# Designing a minibinder against phosphoglycerate mutase

A binder at this site must cover exposed leucine and aromatic side chains while accommodating the arginines, glutamates and glutamines around them. Burying the nonpolar groups is favorable, but burying a polar group without a partner carries a cost. The target was 2,3-bisphosphoglycerate-dependent phosphoglycerate mutase, a glycolytic enzyme, from Thermaceae, and the binder had 81 residues.

Target sequence: MPADPVQIWWIRHGESDSNAGARTASAAAPVLTERGWQQARALLQAVDRAPDLVVTSPFIRTQQSAQPLLQRFPGVRKEEWPIQEFTELSFANRNHTSGLERLPLLEEYWSRLDPDYLDGEGAETFRNLMARVEETVGRMRRLEGFTLLFGHGLFMRALLWWLLAQPERIDGAAMRRYALFHEALWIPNAAIVRMQLVEGRLFWSSPDVSHLAQIPPAPVNDAEA

Starting binder sequence: MRAIVIVVDEDKNLLEKISEIIKSVEEELKDYPDYDILAIYVESLDEEELEKLLEALDPKEGDIVLIFDGDGKLLKKIVIK

Computed backbone of the complex, before any changes:
Amino acid sequence: MPADPVQIWWIRHGESDSNAGARTASAAAPVLTERGWQQARALLQAVDRAPDLVVTSPFIRTQQSAQPLLQRFPGVRKEEWPIQEFTELSFANRNHTSGLERLPLLEEYWSRLDPDYLDGEGAETFRNLMARVEETVGRMRRLEGFTLLFGHGLFMRALLWWLLAQPERIDGAAMRRYALFHEALWIPNAAIVRMQLVEGRLFWSSPDVSHLAQIPPAPVNDAEA
Amino acid sequence: MRAIVIVVDEDKNLLEKISEIIKSVEEELKDYPDYDILAIYVESLDEEELEKLLEALDPKEGDIVLIFDGDGKLLKKIVIK
């Protein structure tokens, strides 16, 4: 008897105030804008049956993005996984900065090509990002049925890159290659990347934003990942 | 060995067509012993974009790149030397 294919849908959280250019106190602090809530509600147009599992990150913007679906399907199982956004820079000495103000520091960070560089309190190394990605892929391979994962732009692209590139070492060259990858493949807020697990192999679609057609686009903030 | 599969599909119907693309990949690679299939979707792909994407993926000797359109037609096959 054939088993139903495993379906895994990654969803980048809706627009946050940080995505819209607001200053923020920490990597975890941003919350959905009104437009971000509209995007989260629009997911109901794409998700037409109850998932078996909804996963969010520890960051509130993913939890808010999941909320309309959790209300629509109140019996659904929910989990929190360590799939939060990559935090390159410490906010300890630069709280209340905008993404644009942080851009020169991000350029400096990425020019180092040092996967073990830690910017300070609250930041993480690139090696730690990849360790979280590897753990997440392991969890995904054990999923059954239909799962929604609410995640973040840099993390999702890191996961895709890791699956494709299969780096043997997390070194400066790997870091440079990831940086090239994430510039090439953009994932909009509230976009859906659909994955299917077939005989142990993961396949994925382009980011789908068709459910967002009734929501006017906002200006892209180049300082956002 | 990796089989890096790039699907160029303006209609964004990859998941509906994935079984046909897998059949095409398996036919192209039927004489190879083992491979992992790695798939990526793009709406368009010129040669400069392809070079940047391949650099990011760090292709190794023996890897095979297969480029399909959204109907599963093979557009290009590259064997990495």
């Amino acid at each position: 008897m054939p088993a139903d294919p495993v379906q895994i849908w990654w969803i980048r959280h809706g627009e946050s105030d940080s995505n819209a250019g607001a200053r923020t106190a920490s990597a975890a602090a941003p919350v959905l804008t009104e437009r971000g809530w509209q995007q989260a509600r629009a997911l109901l147009q794409a998700v037409d049956r109850a998932p078996d599992l909804v996963v969010t990150s520890p960051f509130i913007r993913t939890q808010q993005s999941a909320q309309p679906l959790l209300q629509r399907f109140p019996g659904v199982r929910k989990e929190e996984w360590p799939i939060q956004e990559f935090t390159e820079l410490s906010f300890a000495n630069r709280n209340h900065t905008s993404g644009l103000e942080r851009l020169p520091l991000l350029e400096e960070y990425w020019s180092r090509l040092d996967p073990d560089y830690l910017d300070g309190e609250g930041a993480e190394t690139f090696r730690n990002l990849m360790a979280r990605v590897e753990e997440t892929v392991g969890r995904m391979r054990r999923l059954e049925g239909f799962t929604l994962l609410f995640g973040h732009g840099l993390f999702m692209r890191a996961l895709l890159w890791w699956l494709l590139a299969q780096p043997e070492r997390i070194d400066g060259a790997a870091m440079r290659r990831y940086a090239l990858f994430h510039e090439a493949l953009w994932i909009p807020n509230a976009a859906i990347v659909r994955m299917q697990l077939v005989e142990g192999r993961l396949f994925w679609s382009s980011p789908d934003v068709s459910h967002l057609a009734q929501i006017p686009p906002a200006p892209v903030n180049d300082a956002e990942a | 060995m990796r089989a890096i599969v790039i699907v160029v599909d303006e209609d964004k119907n990859l998941l509906e067509k994935i079984s046909e693309i897998i059949k095409s990949v398996e036919e192209e690679l039927k004489d190879y012993p083992d491979y992992d299939i790695l798939a990526i979707y793009v709406e368009s792909l010129d040669e400069e974009e392809l070079e940047k994407l391949l650099e990011a993926l760090d292709p190794k000797e023996g890897d095979i790149v297969l480029i399909f359109d959204g109907d599963g037609k093979l557009l290009k096959k590259i064997v990495i030397k």

All structures and effects described here came from computational prediction, not measurement. Each variant was compared with the parent sequence, the best design up to that point. Every substitution was made in the binder.

## 1. L38D

L38D was predicted to leave binding essentially unchanged. In a binder loop, L38 had rested against target L164 and Q166. Aspartate gave up that packing but hydrogen-bonded to Q166, and binder I40 gained contact with target W204. The gains and losses may have balanced, and the parent sequence was kept.

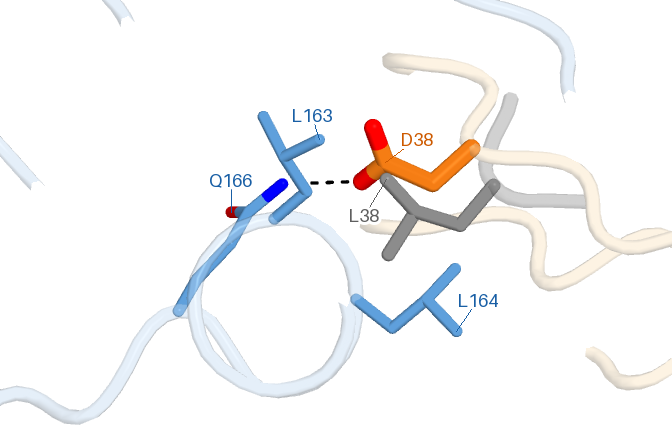
L38D near target L163, L164 and Q166, with the old side chain in gray, the new one in orange and target residues in blue. Here and below, any dashes link polar atoms that lie close in one sampled model; some don't hold up in repeat predictions, and the text doesn't count them.

## 2. Y41M

Y41M was predicted to strengthen binding. Tyrosine and methionine both lay against target S205 and S206 from the binder's second strand, so the contacts alone did not explain the gain. A flexible side chain may have fitted there more easily than a rigid ring. This variant became the parent sequence.

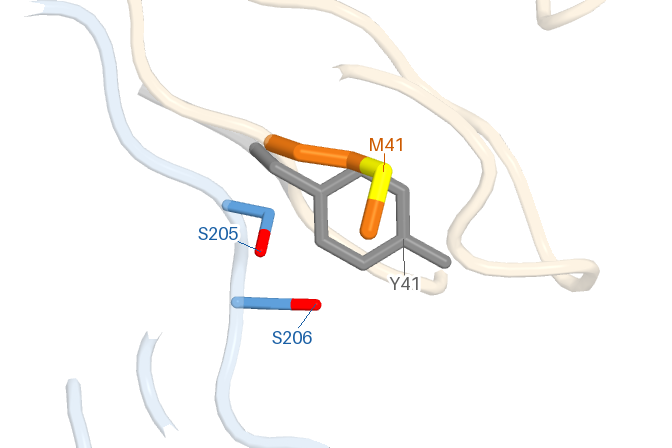
Y41M beside target S205 and S206.

## 3. R2I

R2I was expected to reduce affinity sharply. Binder loop residue R2 had hydrogen-bonded to the backbone of target L164 and A165 and leaned on Q166. With isoleucine, no reliable complex was predicted. Its side chain cannot donate hydrogen bonds, so an anchor was probably lost. R2 was retained.

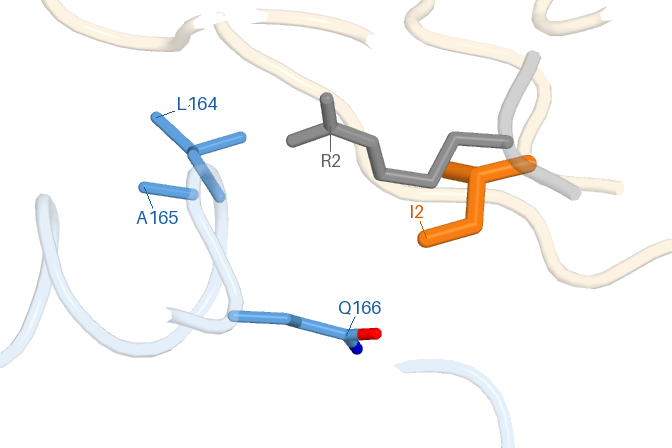
R2I with target L164, A165 and Q166.

## 4. D36T

The D36T variant was predicted to bind more weakly and was dropped. Binder loop residue D36 had only grazed target Q166, and threonine made no consistent contact. So small a change hardly explained the result, although the lost charge or an altered loop shape may have mattered.

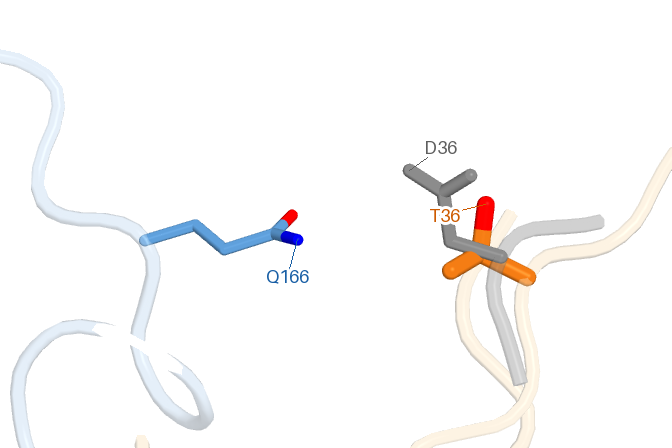
D36T near target Q166.

## 5. R2M, K12I and L14F

Together, R2M, K12I and L14F were predicted to weaken binding greatly. All three lay in binder loops. Previously, R2 had hydrogen-bonded to the backbone of target L164 and A165, K12 to that of target P207, and L14 had touched target S205. The variant could not be placed reliably on the target and was discarded. Losing R2 may have sufficed, as in variant 3, but the effects were not separated.

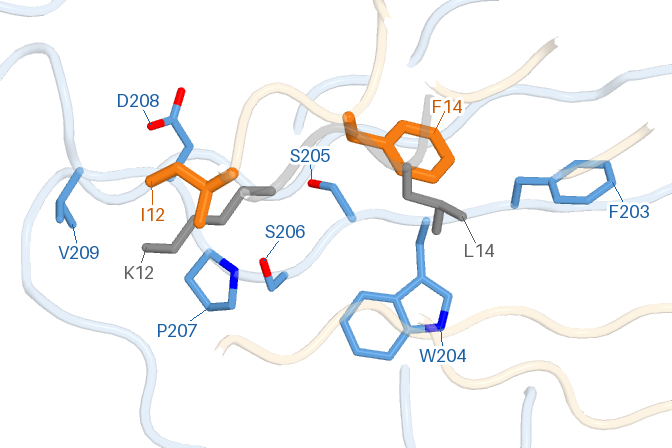
L14F and K12I along target residues F203 to V209.

## 6. K60E

A large drop in affinity was expected for K60E. In its binder loop, K60 had made only marginal contact with target E168, yet the charge reversal left no dependable binding arrangement. Repulsion between the two glutamates was a plausible cause, since charges interact without close packing. Lysine stayed.

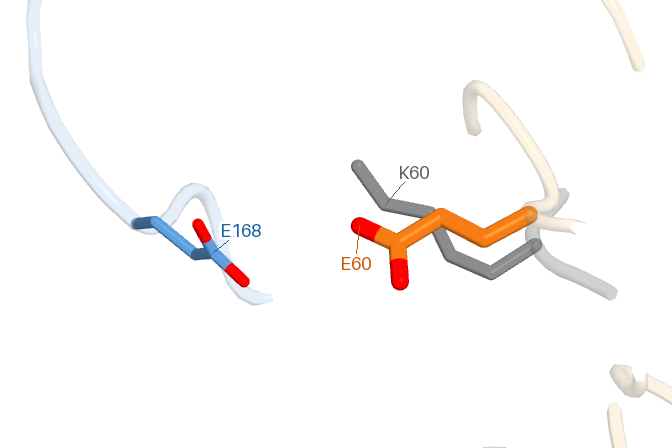
K60E near target E168.

## 7. A56M

A56M was predicted to bind much more weakly. In the binder's second helix, A56 had nestled against target L180 and F181, with its backbone hydrogen-bonded to target W161. Methionine yielded no credible complex, which suggested that the space suited a methyl group but not a long side chain. The substitution was rejected.

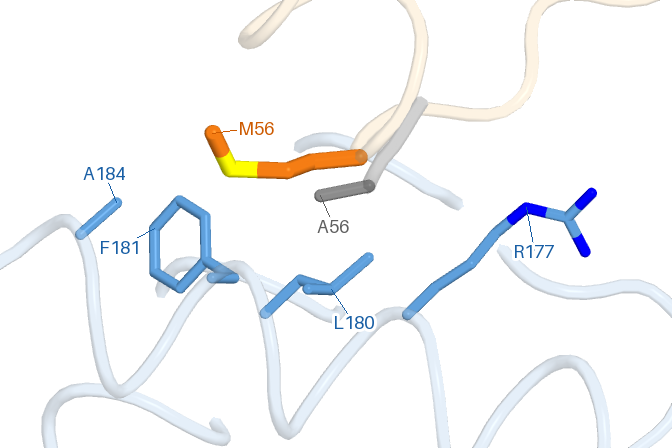
A56M among target R177, L180, F181 and A184.

## 8. L38N

L38N was expected to enhance affinity. Leucine's packing against target L164 and Q166 gave way to light contacts with target L163, L164, Q166 and L202, while binder R2 gained contact with target A165. These changes offered no clear explanation. Since aspartate had made little difference in an earlier parent, a small, polar but uncharged residue may have suited this loop best. N38 was carried forward.

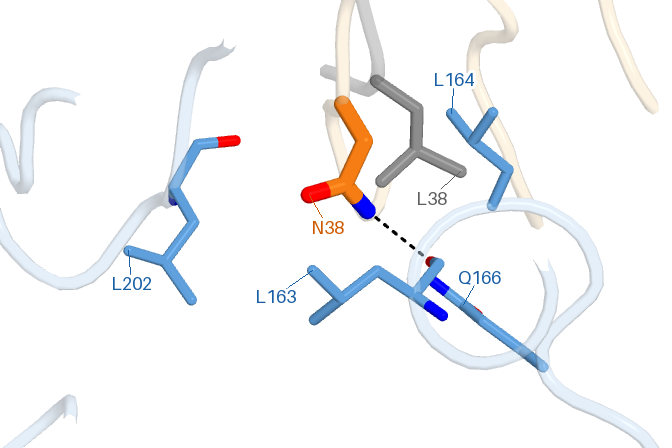
L38N beside target L163, L164, Q166 and L202.

## 9. L14F

On its own, L14F was predicted to weaken binding. Binder L14 had lain against target W204 and S205, and phenylalanine reached F203 as well. The wider contact brought no benefit, perhaps because the ring strained the loop or displaced its neighbors. Leucine was kept.

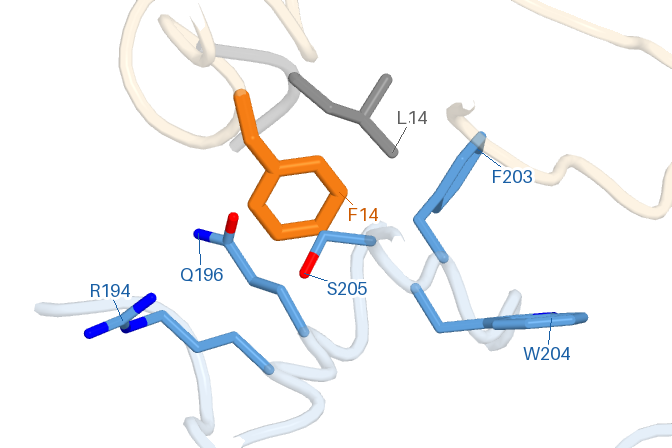
L14F with target R194, Q196, F203, W204 and S205.

## 10. I18T, E26M and L53I

The variant combining I18T, E26M and L53I was predicted to bind far more weakly. In the binder's first helix, position 18 kept its contact with target Q196 but lost F203. Position 26 escaped the like charge of target E199 but traded a salt bridge with target R201 for simple packing. In the second helix, position 53 lost its hold on target F181. Any of these losses could have contributed, and the set was abandoned.

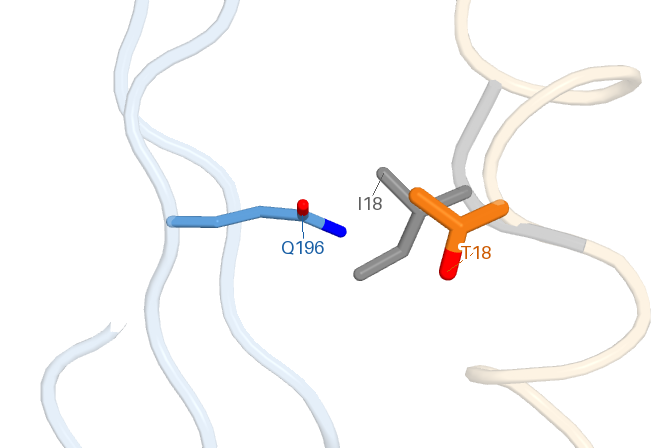
I18T near target Q196, with the old binder superimposed on the new pose.

## 11. I22V, E26K and D36N

I22V, E26K and D36N together were expected to reduce affinity substantially. In the binder's first helix, the shorter V22 still touched target F203 but no longer reached V198. Binder K26 formed a salt bridge with target E199, replacing the one from E26 to target R201. Binder N36, like D36, only brushed target Q166. The new ion pair apparently did not offset the other changes, though no single cause was isolated. The parent sequence stood.

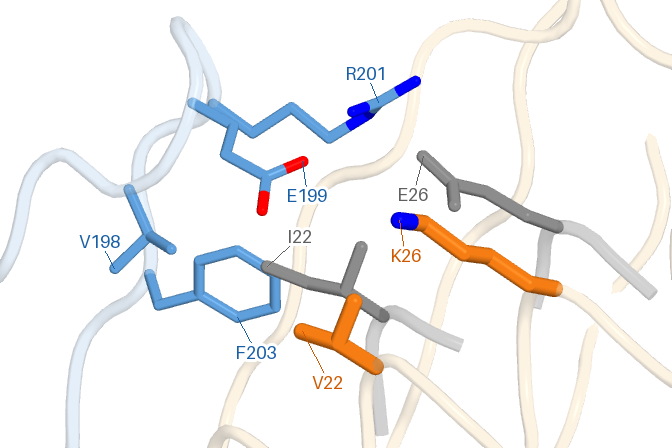
I22V and E26K facing target V198, E199, R201 and F203.

## 12. A39P

Weaker binding was predicted for A39P. Both alanine and proline contacted target F203 from a binder loop, so the contacts gave no reason for the decline. Proline restricts the backbone, which may have been unfavorable with these particular neighbors. The variant was not adopted.

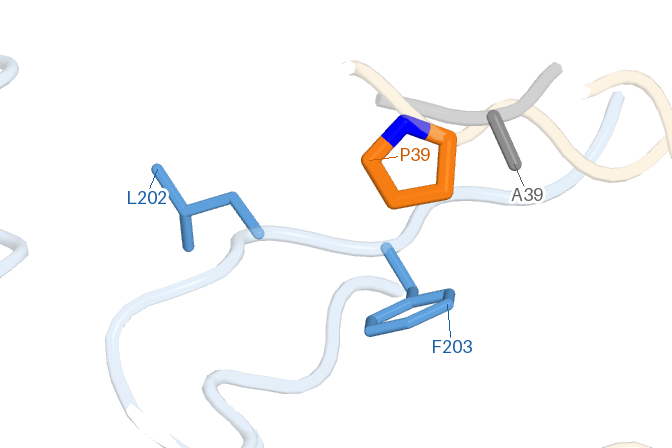
A39P beside target L202 and F203.

## 13. E55M

E55M was predicted to weaken binding. From the binder's second helix, E55 had formed a salt bridge with target R176 and touched L180. Methionine preserved the L180 contact and made a backbone hydrogen bond to target R177, but the salt bridge disappeared, as did the contact between binder I22 and target V198. An acid seemed the better match for this arginine-rich patch, and E55 remained.

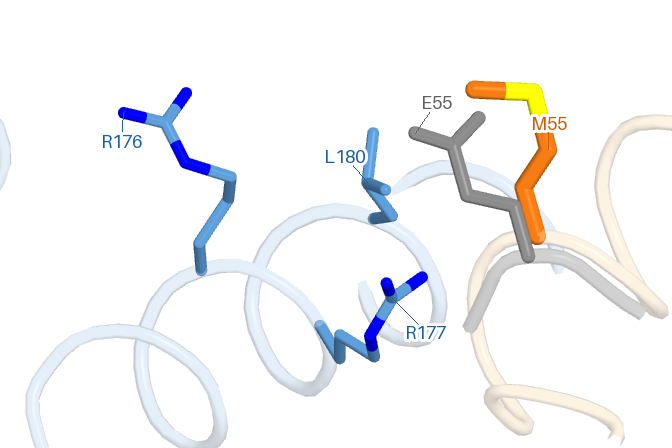
E55M with target R176, R177 and L180.

## 14. L15Y

The L15Y variant was expected to have reduced affinity. Binder loop residue L15 had rested on target R194 and Q196. Tyrosine kept Q196 but exchanged R194 for target P5, suggesting that the larger ring could not settle where leucine had. It was not carried forward.

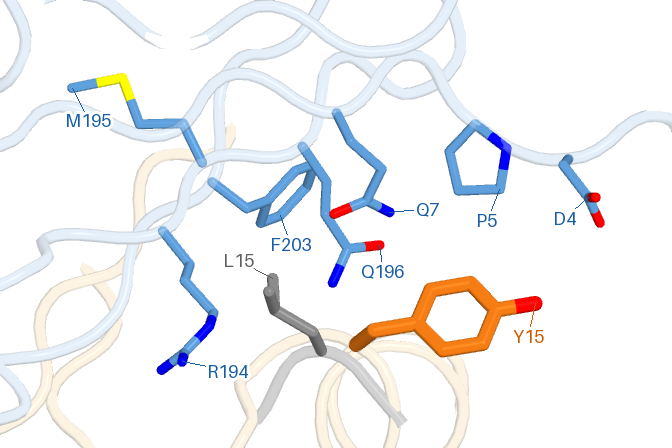
L15Y near target P5, R194 and Q196.

## 15. I18P, A39P and I40M

Combined, I18P, A39P and I40M were predicted to bind much more tightly. The binder shifted on the target. In its first helix, position 18 moved from target Q196 and F203 to V198 and F203. Binder P39 kept contact with F203 and gained a backbone-to-backbone hydrogen bond with target W204. In the second strand, M40 touched target L164 and W204, as isoleucine had.

Elsewhere, binder I4 reached target L164, and binder K12 touched target S205 and hydrogen-bonded to S206. Binder R2 lost its hydrogen bond to the L164 backbone, while binder L15 and L53 lost their packing against target Q196 and F181, respectively.

Because A39P alone had been unfavorable, the gain probably depended on one or both accompanying substitutions, perhaps through better backbone pairing in the shifted pose. All three were kept.

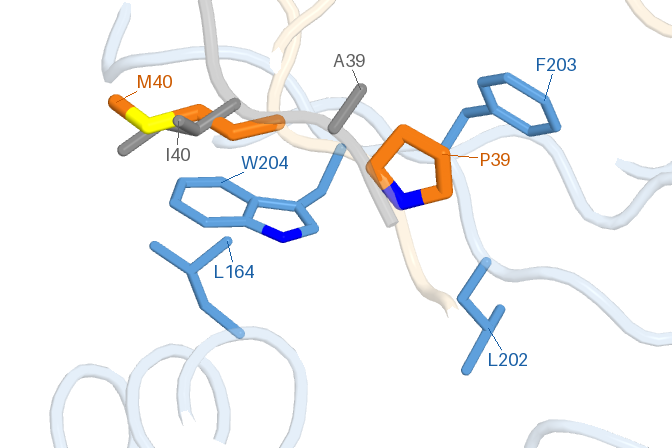
A39P and I40M against target L164, L202, F203 and W204.

## What the predictions favor

Variant 15 was the best design overall, carrying I18P, L38N, A39P, I40M and Y41M. It was predicted to bind far more tightly than the starting design, with a confidently modelled interface.

Final binder sequence: MRAIVIVVDEDKNLLEKPSEIIKSVEEELKDYPDYDINPMMVESLDEEELEKLLEALDPKEGDIVLIFDGDGKLLKKIVIK

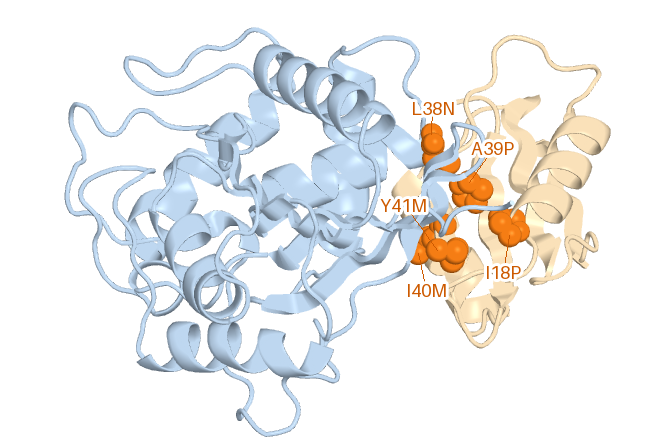
The final complex, with the target in pale blue, the binder in pale orange and side chains that differ from the start as orange spheres.

The predictions favored pairing with the target's strand edge. Binder P39 and M41 made backbone hydrogen bonds to target W204, and M41 also to S206. The small, neutral amide of binder N38 hydrogen-bonded to target R141 and the L202 backbone. Nonpolar side chains covered the adjoining surface: binder L15, P18, I21, I22, P39 and M41 surrounded target F203, while binder I4, M40 and L57 covered target L164.

Around this core, the final model favored complementary charges. Binder R2 paired with target E168, binder E26 with target R201, binder D36 with target R141, and binder D58 with target R176 and R177.

The predictions argued against aromatic rings at binder positions 14, 15 and 41, a long side chain at 56, a nonpolar residue at 2, and loss of the acids at 36 and 55. They also disfavored glutamate at 60, although that was tested only before the pose shifted. Proline at 39 was favored only in combination, so it is best kept together with P18 and M40.